The binder covers a mostly helical face of the plasmid stabilization system protein ParE, where exposed hydrophobic side chains lie beside charged and polar ones. The binder is an antibody Fv with a heavy and a light chain, each numbered sequentially from its first residue.

Target: MYRISITAQAQAEADAAYAWMYEHISPIFAEKWYQQLFENIETLTRHPNRCPIASESHKFPVEIRELLYGRSKHSKHRILFTVADDVVQILYVRHTARDEEES

Starting design: VH: EVQLQESGPSLVKPSQTLSLTCSVTGDSVTRNGWSWIRKFPGNKLEYMGYISIFGSTNYHPSLKSRISITRDTSKNQHYLQLSSVTTEDTATYYCANLQLEYWGEGTLVTVSA VL: DIVLTQSPATLSVTPGDSVSLSCRASQSVSDFLHWYQQKSHESPRLLIKYAKTLASGIPSRFSGSGSGTDFTLSINSVETEDFGMYFCQQDHQLPVTFGGGTKLEIK

Here is the predicted structure of the unmutated complex.
């Protein structure tokens, strides 16, 4: 079993995504999305190495993996994390379409 | 697996406060948002409100002056309070998670003098 | 408030029939429309989420379609265990609302 550690950056990105969905999609959708985010993060307490290595992993000093979740293009996000010893560190929570636009 | 169970009085007098407890097993009350729903005689369902994982609440506008949804992390429970009840509040009350996927068994509350 | 109007109010069928239940929203709910079954003396059971996605453990004879304002729950070859009440529910806009229900009963 792994411990979960969430960085300030990941928490800030999660909160920003929540706020955007609350305003532009629906309040209850945002609440459900936020709850599901933490449910998905919690699944990383078991077998976190099942998740594929992120394509941008080479830009980091450590190996970065990704967990995708979300139902629609407006709610699809990448949970980017690294595993060290018995800790899964959540580094970023990023919208998939926004990452692709930044080229 | 998440399991939900409502408990509280089955009979409440008009003008009193209806208080119900939802006991949660298989998950932490702070890891989920939680909802209260009631079903009136005649099969009409009303979503009463929720408490988010942040502890913030949102209530049906028709109830917002009388309703309170709270939680207690030490007991892994969340609660419904509905003040100033009338016979029109007679219903089966359900607790559920925010997604309305897991529901309690429901508890019938009758408001009668 | 978004009003969800379900039709018909009652649908009488013989096991083996295929049926469709309608839910119409007073304004667009996008795909934030969900379907529930409730049998006598039971709690509601989620069947379909986000208009079209079958919930975990639900038989494949159930399906959902539609978006915006017009939604349909379909049951291919009704089984005896399918009789009961069916509700649609929207969570696109607060307050969350339910439809008035369709009773599926044996002919």

The light chain sits over target Ile25 to Phe29, while the heavy chain runs from target Ile28 to Gln35. Each variant is compared with the working design, the best one so far. All structures and outcomes here are model predictions, and none has been tested by experiment.

## Arginine at heavy 98

We begin by changing heavy leucine 98 to arginine. The leucine, in CDR-H3, packs against target Ile28 and Glu31. What this change is predicted to do to binding is weaken it. No reliable pose emerges. Arginine could in principle pair with Glu31, but it is probably too long for this space.

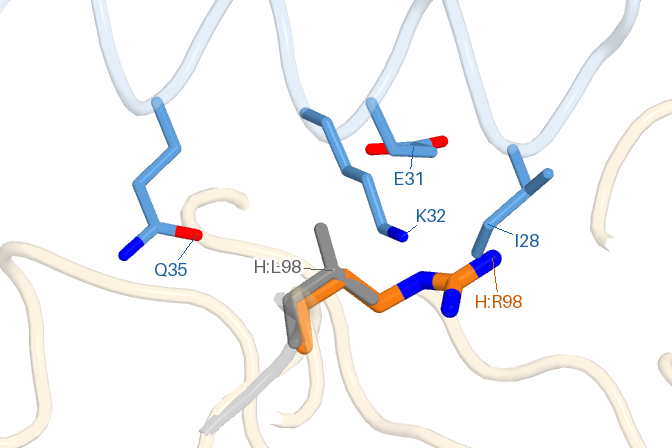
Heavy leucine 98 (gray) to arginine (orange), overlaid on the earlier pose, with target Ile28, Glu31, Lys32 and Gln35 in blue. The close-ups each come from a single predicted structure, whose polar contacts are dashed; only those that persist from model to model count as bonds in the text.

## Asparagine at heavy 50

Heavy tyrosine 50 to asparagine replaces a CDR-H2 ring that also lies against target Ile28 and Glu31. The sequence containing asparagine is predicted to bind more loosely, and its placement is uncertain. A short polar side chain presumably cannot cover Ile28 as a ring does.

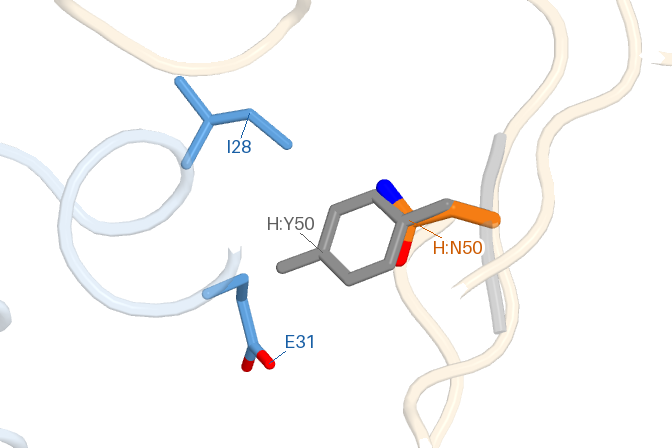
Heavy tyrosine 50 to asparagine, overlaid on the earlier pose, with target Ile28 and Glu31.

## Threonine at heavy 32

Heavy asparagine 32 to threonine alters a CDR-H1 residue that touches and hydrogen-bonds to target Gln35. At a glance, the prediction looks neutral for binding, so asparagine stays. Threonine keeps both contacts, suggesting that either small polar side chain serves.

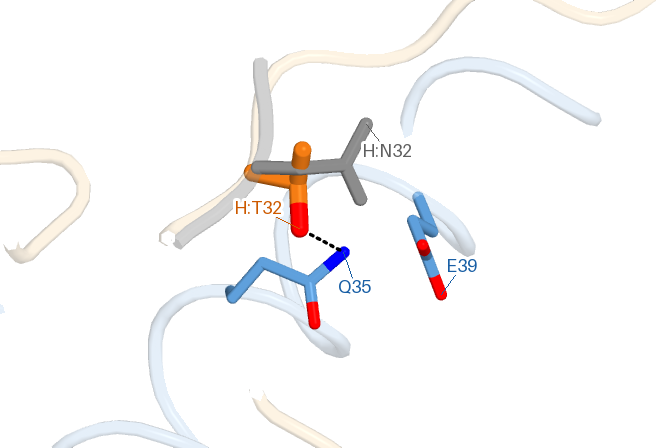
Heavy asparagine 32 to threonine, with target Gln35 and Glu39.

## Tryptophan at light 32

Light phenylalanine 32 to tryptophan enlarges a CDR-L1 ring resting on target Ile25 and Phe29. The predicted effect is to weaken binding. The complex has no dependable pose, perhaps because the double ring overfills a site that suits a single one.

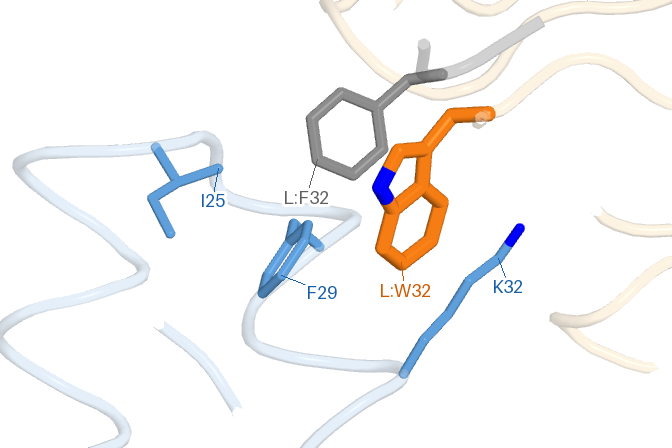
Light phenylalanine 32 to tryptophan, with target Ile25, Phe29 and Lys32.

## Glycine at heavy 98

Heavy leucine 98 to glycine removes the side chain that meets target Ile28 and Glu31. This sequence is expected to bind more loosely, and it settles into no clear pose. Glycine offers no side-chain packing and may make the loop too flexible.

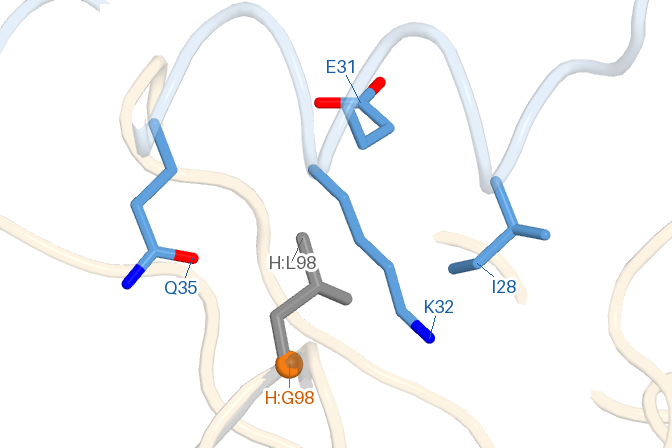
Heavy leucine 98 to glycine, overlaid on the earlier pose, with target Ile28, Glu31, Lys32 and Gln35.

## Tyrosine at heavy 33

Heavy glycine 33 to tyrosine adds a ring where CDR-H1 only grazes target Gln35. In the model, this seems to hurt binding. No trustworthy pose results, and a likely reason is that there is little room between this backbone and the target helix.

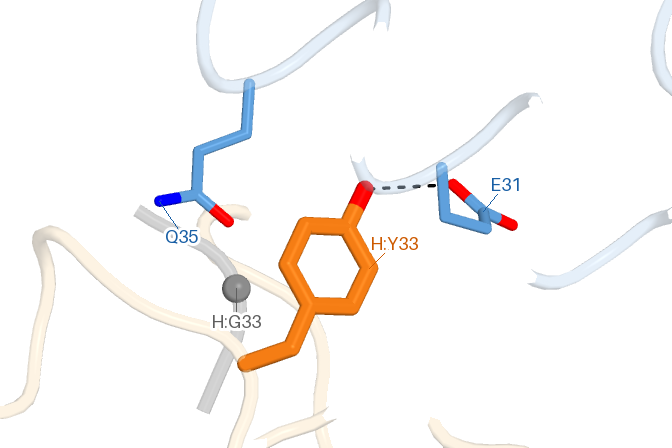
Heavy glycine 33 to tyrosine, with target Glu31 and Gln35.

## Lysine at light 92

Light histidine 92 to lysine changes a CDR-L3 residue that only brushes target Ile25, Ser26 and Pro27. What it does to predicted binding is strengthen it greatly, and this variant becomes the working design.

Lysine hydrogen-bonds to the backbone of target Ile25, where a helix gives way to a loop. Helix ends often expose backbone carbonyls, and a long, flexible side chain with a positive tip is probably well suited to reaching one.

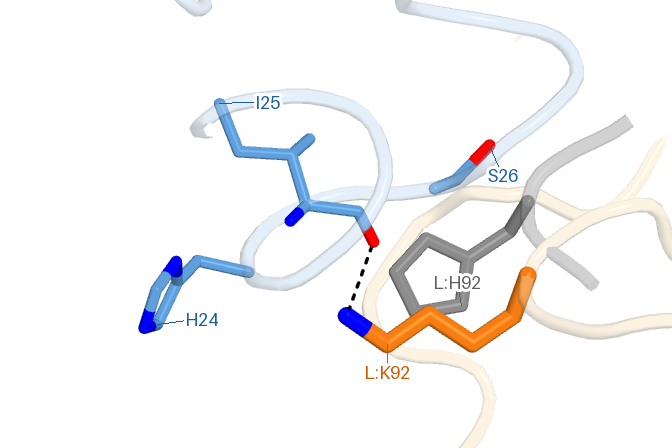
Light histidine 92 to lysine, with target His24, Ile25 and Ser26.

## Proline at heavy 99

Heavy glutamine 99 to proline affects a CDR-H3 residue packed against target Lys32. The sequence containing proline is predicted to bind about as tightly, so glutamine stays. Proline keeps the Lys32 contact, which may be all this position supplies in the current design.

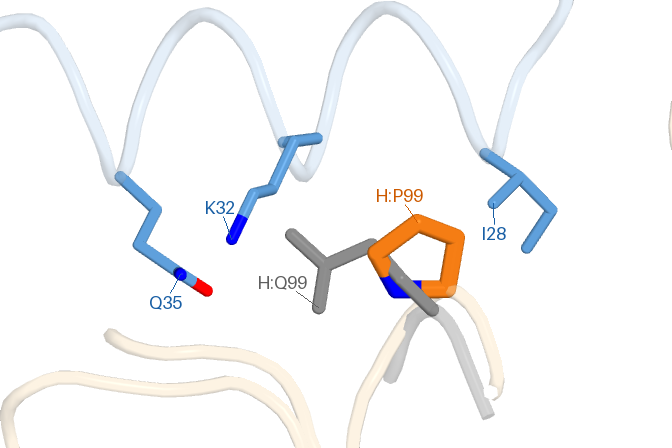
Heavy glutamine 99 to proline, with target Ile28, Lys32 and Gln35.

## Asparagine at light 92

Light lysine 92 to asparagine replaces the side chain bonded to the backbone of target Ile25. The computed result points to weaker binding, and lysine is kept. Like histidine, asparagine only skims target Ile25, Ser26 and Pro27. Both can donate hydrogen bonds, so lysine's advantage probably lies in its reach, its charge or both.

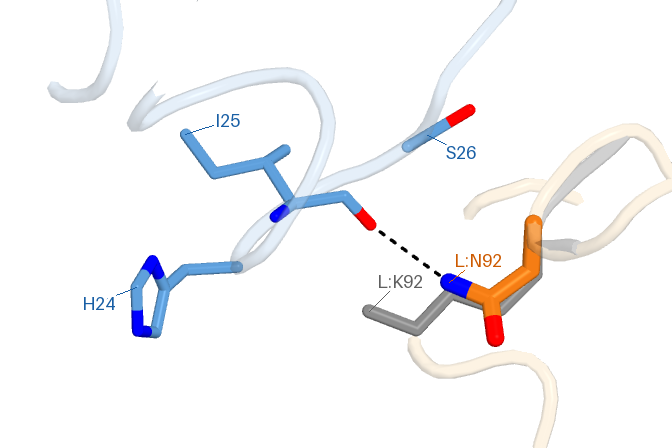
Light lysine 92 to asparagine, with target His24, Ile25 and Ser26.

## Alanine at heavy 98

Heavy leucine 98 to alanine trims the side chain lying on target Ile28 and Glu31 to a methyl group. The predicted effect is to strengthen binding, and the change is carried forward.

Alanine itself hardly touches either residue. However, the backbones of heavy Gly33 and Ile53 now hydrogen-bond to target Glu31, and heavy Ile53 packs against it while heavy Tyr50 stops doing so. A smaller side chain may let Glu31 settle against these loops. Arginine would crowd that space, while glycine may give up too much rigidity.

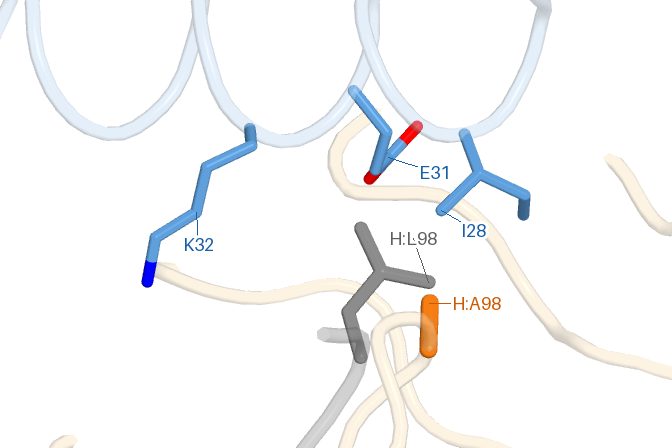
Heavy leucine 98 to alanine, with target Ile28, Glu31 and Lys32.

## Glutamate at heavy 99

Next comes heavy glutamine 99 to glutamate. In the current working design, the glutamine packs on target Ile28 and Lys32 and hydrogen-bonds to the Ile28 backbone. The sequence containing glutamate is predicted to bind more loosely.

Glutamate forms a salt bridge with target Lys32 but loses both Ile28 contacts, and the bond from heavy Gly33 to target Glu31 disappears. A carboxylate cannot donate a hydrogen bond and may repel Glu31. Since proline, also no donor, was tolerated earlier, the charge may be the larger problem.

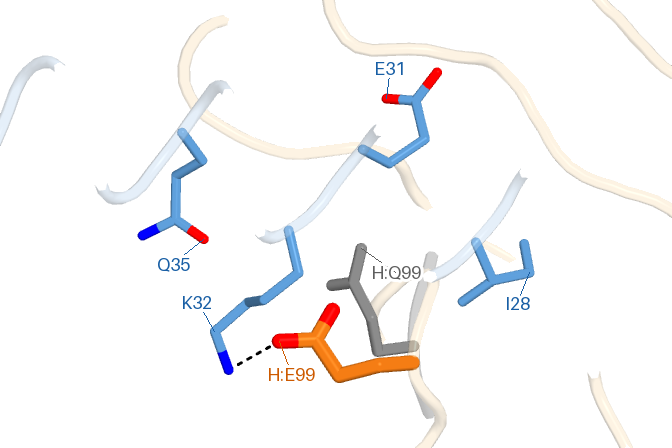
Heavy glutamine 99 to glutamate, with target Ile28, Glu31, Lys32 and Gln35.

## Valine at heavy 53

Heavy isoleucine 53 to valine shortens a CDR-H2 residue that contacts target Glu31, Tyr34 and Gln35. The prediction looks neutral for binding, so isoleucine stays.

Valine keeps the backbone bond to Glu31 and packs on target Tyr18 and Tyr34. Elsewhere, new packing appears on target Asp15, Glu31 and Phe38, while heavy Arg31 loses its salt bridge to target Glu42 and heavy Gln99 its bond to target Ile28. These gains and losses plausibly cancel.

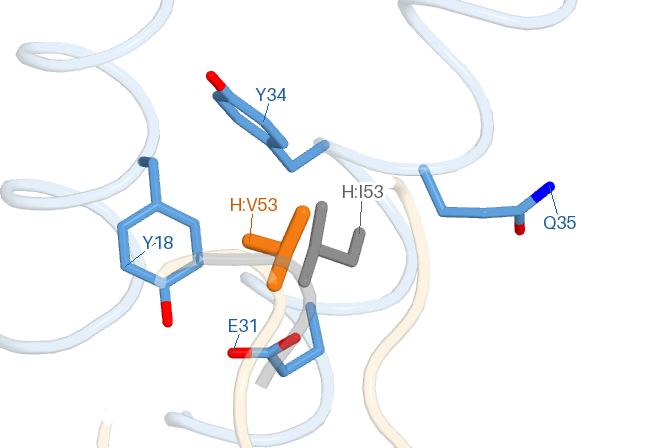
Heavy isoleucine 53 to valine, with target Tyr18, Glu31, Tyr34 and Gln35.

## Leucine at heavy 54

Heavy phenylalanine 54 to leucine replaces a CDR-H2 ring set against target Tyr18 and Tyr34. What this is expected to do to binding is strengthen it, and the variant becomes the working design.

Leucine still packs on both tyrosines, and heavy Ser52 gains hydrogen bonds to target Tyr18 and Glu31. The smaller side chain may preserve hydrophobic contact while letting the serine approach its partners.

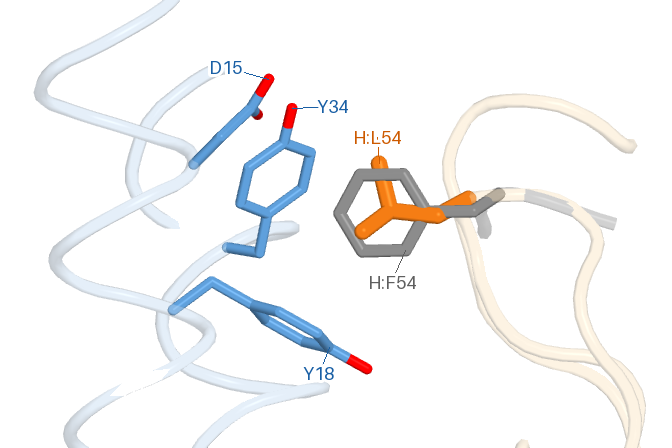
Heavy phenylalanine 54 to leucine, with target Asp15, Tyr18 and Tyr34.

## Tryptophan at light 31

Light aspartate 31 to tryptophan changes a CDR-L1 residue with no stable target contact. This sequence is predicted to bind more loosely, so aspartate stays. Tryptophan finds no lasting partner either. Heavy Asn32 gains a hydrogen bond to target Gln35 and light Leu94 loses contact with target Ile28, but these shifts do not clearly explain the result.

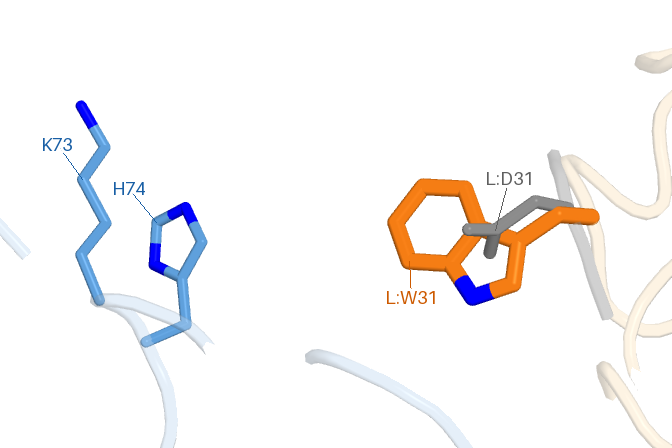
Light aspartate 31 to tryptophan, with target Lys73 and His74.

## Phenylalanine at heavy 50

Heavy tyrosine 50 to phenylalanine removes the hydroxyl from a ring that now packs on target Ile28. Predicted binding seems about the same, and tyrosine stays. Phenylalanine touches both Ile28 and Glu31, while the bond from heavy Gly33 to target Glu31 is lost. Alongside the asparagine variant, this suggests the ring matters more than the hydroxyl.

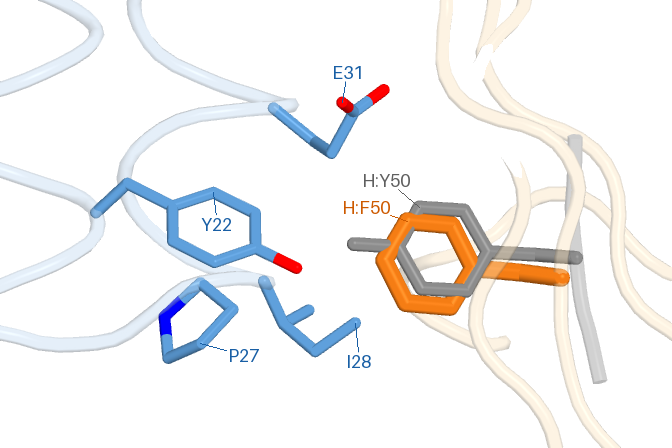
Heavy tyrosine 50 to phenylalanine, with target Tyr22, Pro27, Ile28 and Glu31.

## What this surface asks of a binder

The best design carries light histidine 92 to lysine, heavy leucine 98 to alanine and heavy phenylalanine 54 to leucine. It is predicted to bind far better than the starting design, with moderate confidence in the modelled interface.

Final design: VH: EVQLQESGPSLVKPSQTLSLTCSVTGDSVTRNGWSWIRKFPGNKLEYMGYISILGSTNYHPSLKSRISITRDTSKNQHYLQLSSVTTEDTATYYCANAQLEYWGEGTLVTVSA VL: DIVLTQSPATLSVTPGDSVSLSCRASQSVSDFLHWYQQKSHESPRLLIKYAKTLASGIPSRFSGSGSGTDFTLSINSVETEDFGMYFCQQDKQLPVTFGGGTKLEIK

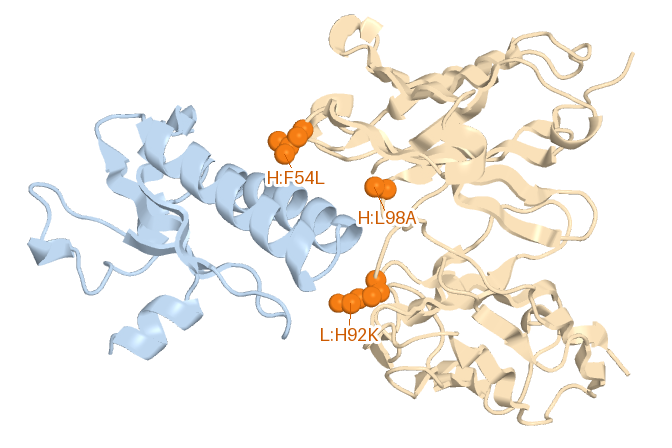
The final complex, with the target in pale blue, the binder in pale orange and the changed side chains as orange spheres.

The predictions favor hydrophobic cover for target Ile25, Pro27, Ile28 and Phe29, supplied by single rings at light 32 and heavy 50 together with light Tyr50, Leu94 and Val96. Beside this patch, they favor lysine at light 92 to reach the target backbone.

Around target Glu31, they favor room for hydrogen bonds from heavy Gly33, Ser52 and Ile53, with alanine at heavy 98. Target Tyr18 and Tyr34 suit leucine at heavy 54, with isoleucine or valine at heavy 53. Heavy 99 does best uncharged among the residues tried, while heavy Glu101 and Arg31 form salt bridges with target Lys32 and Glu42.

The predictions argue against bulk at heavy 33 and 98, glycine at heavy 98, tryptophan at light 31 or 32, and asparagine at heavy 50 or light 92. They also disfavor glutamate at heavy 99, where a new salt bridge comes at the expense of existing hydrogen bonds.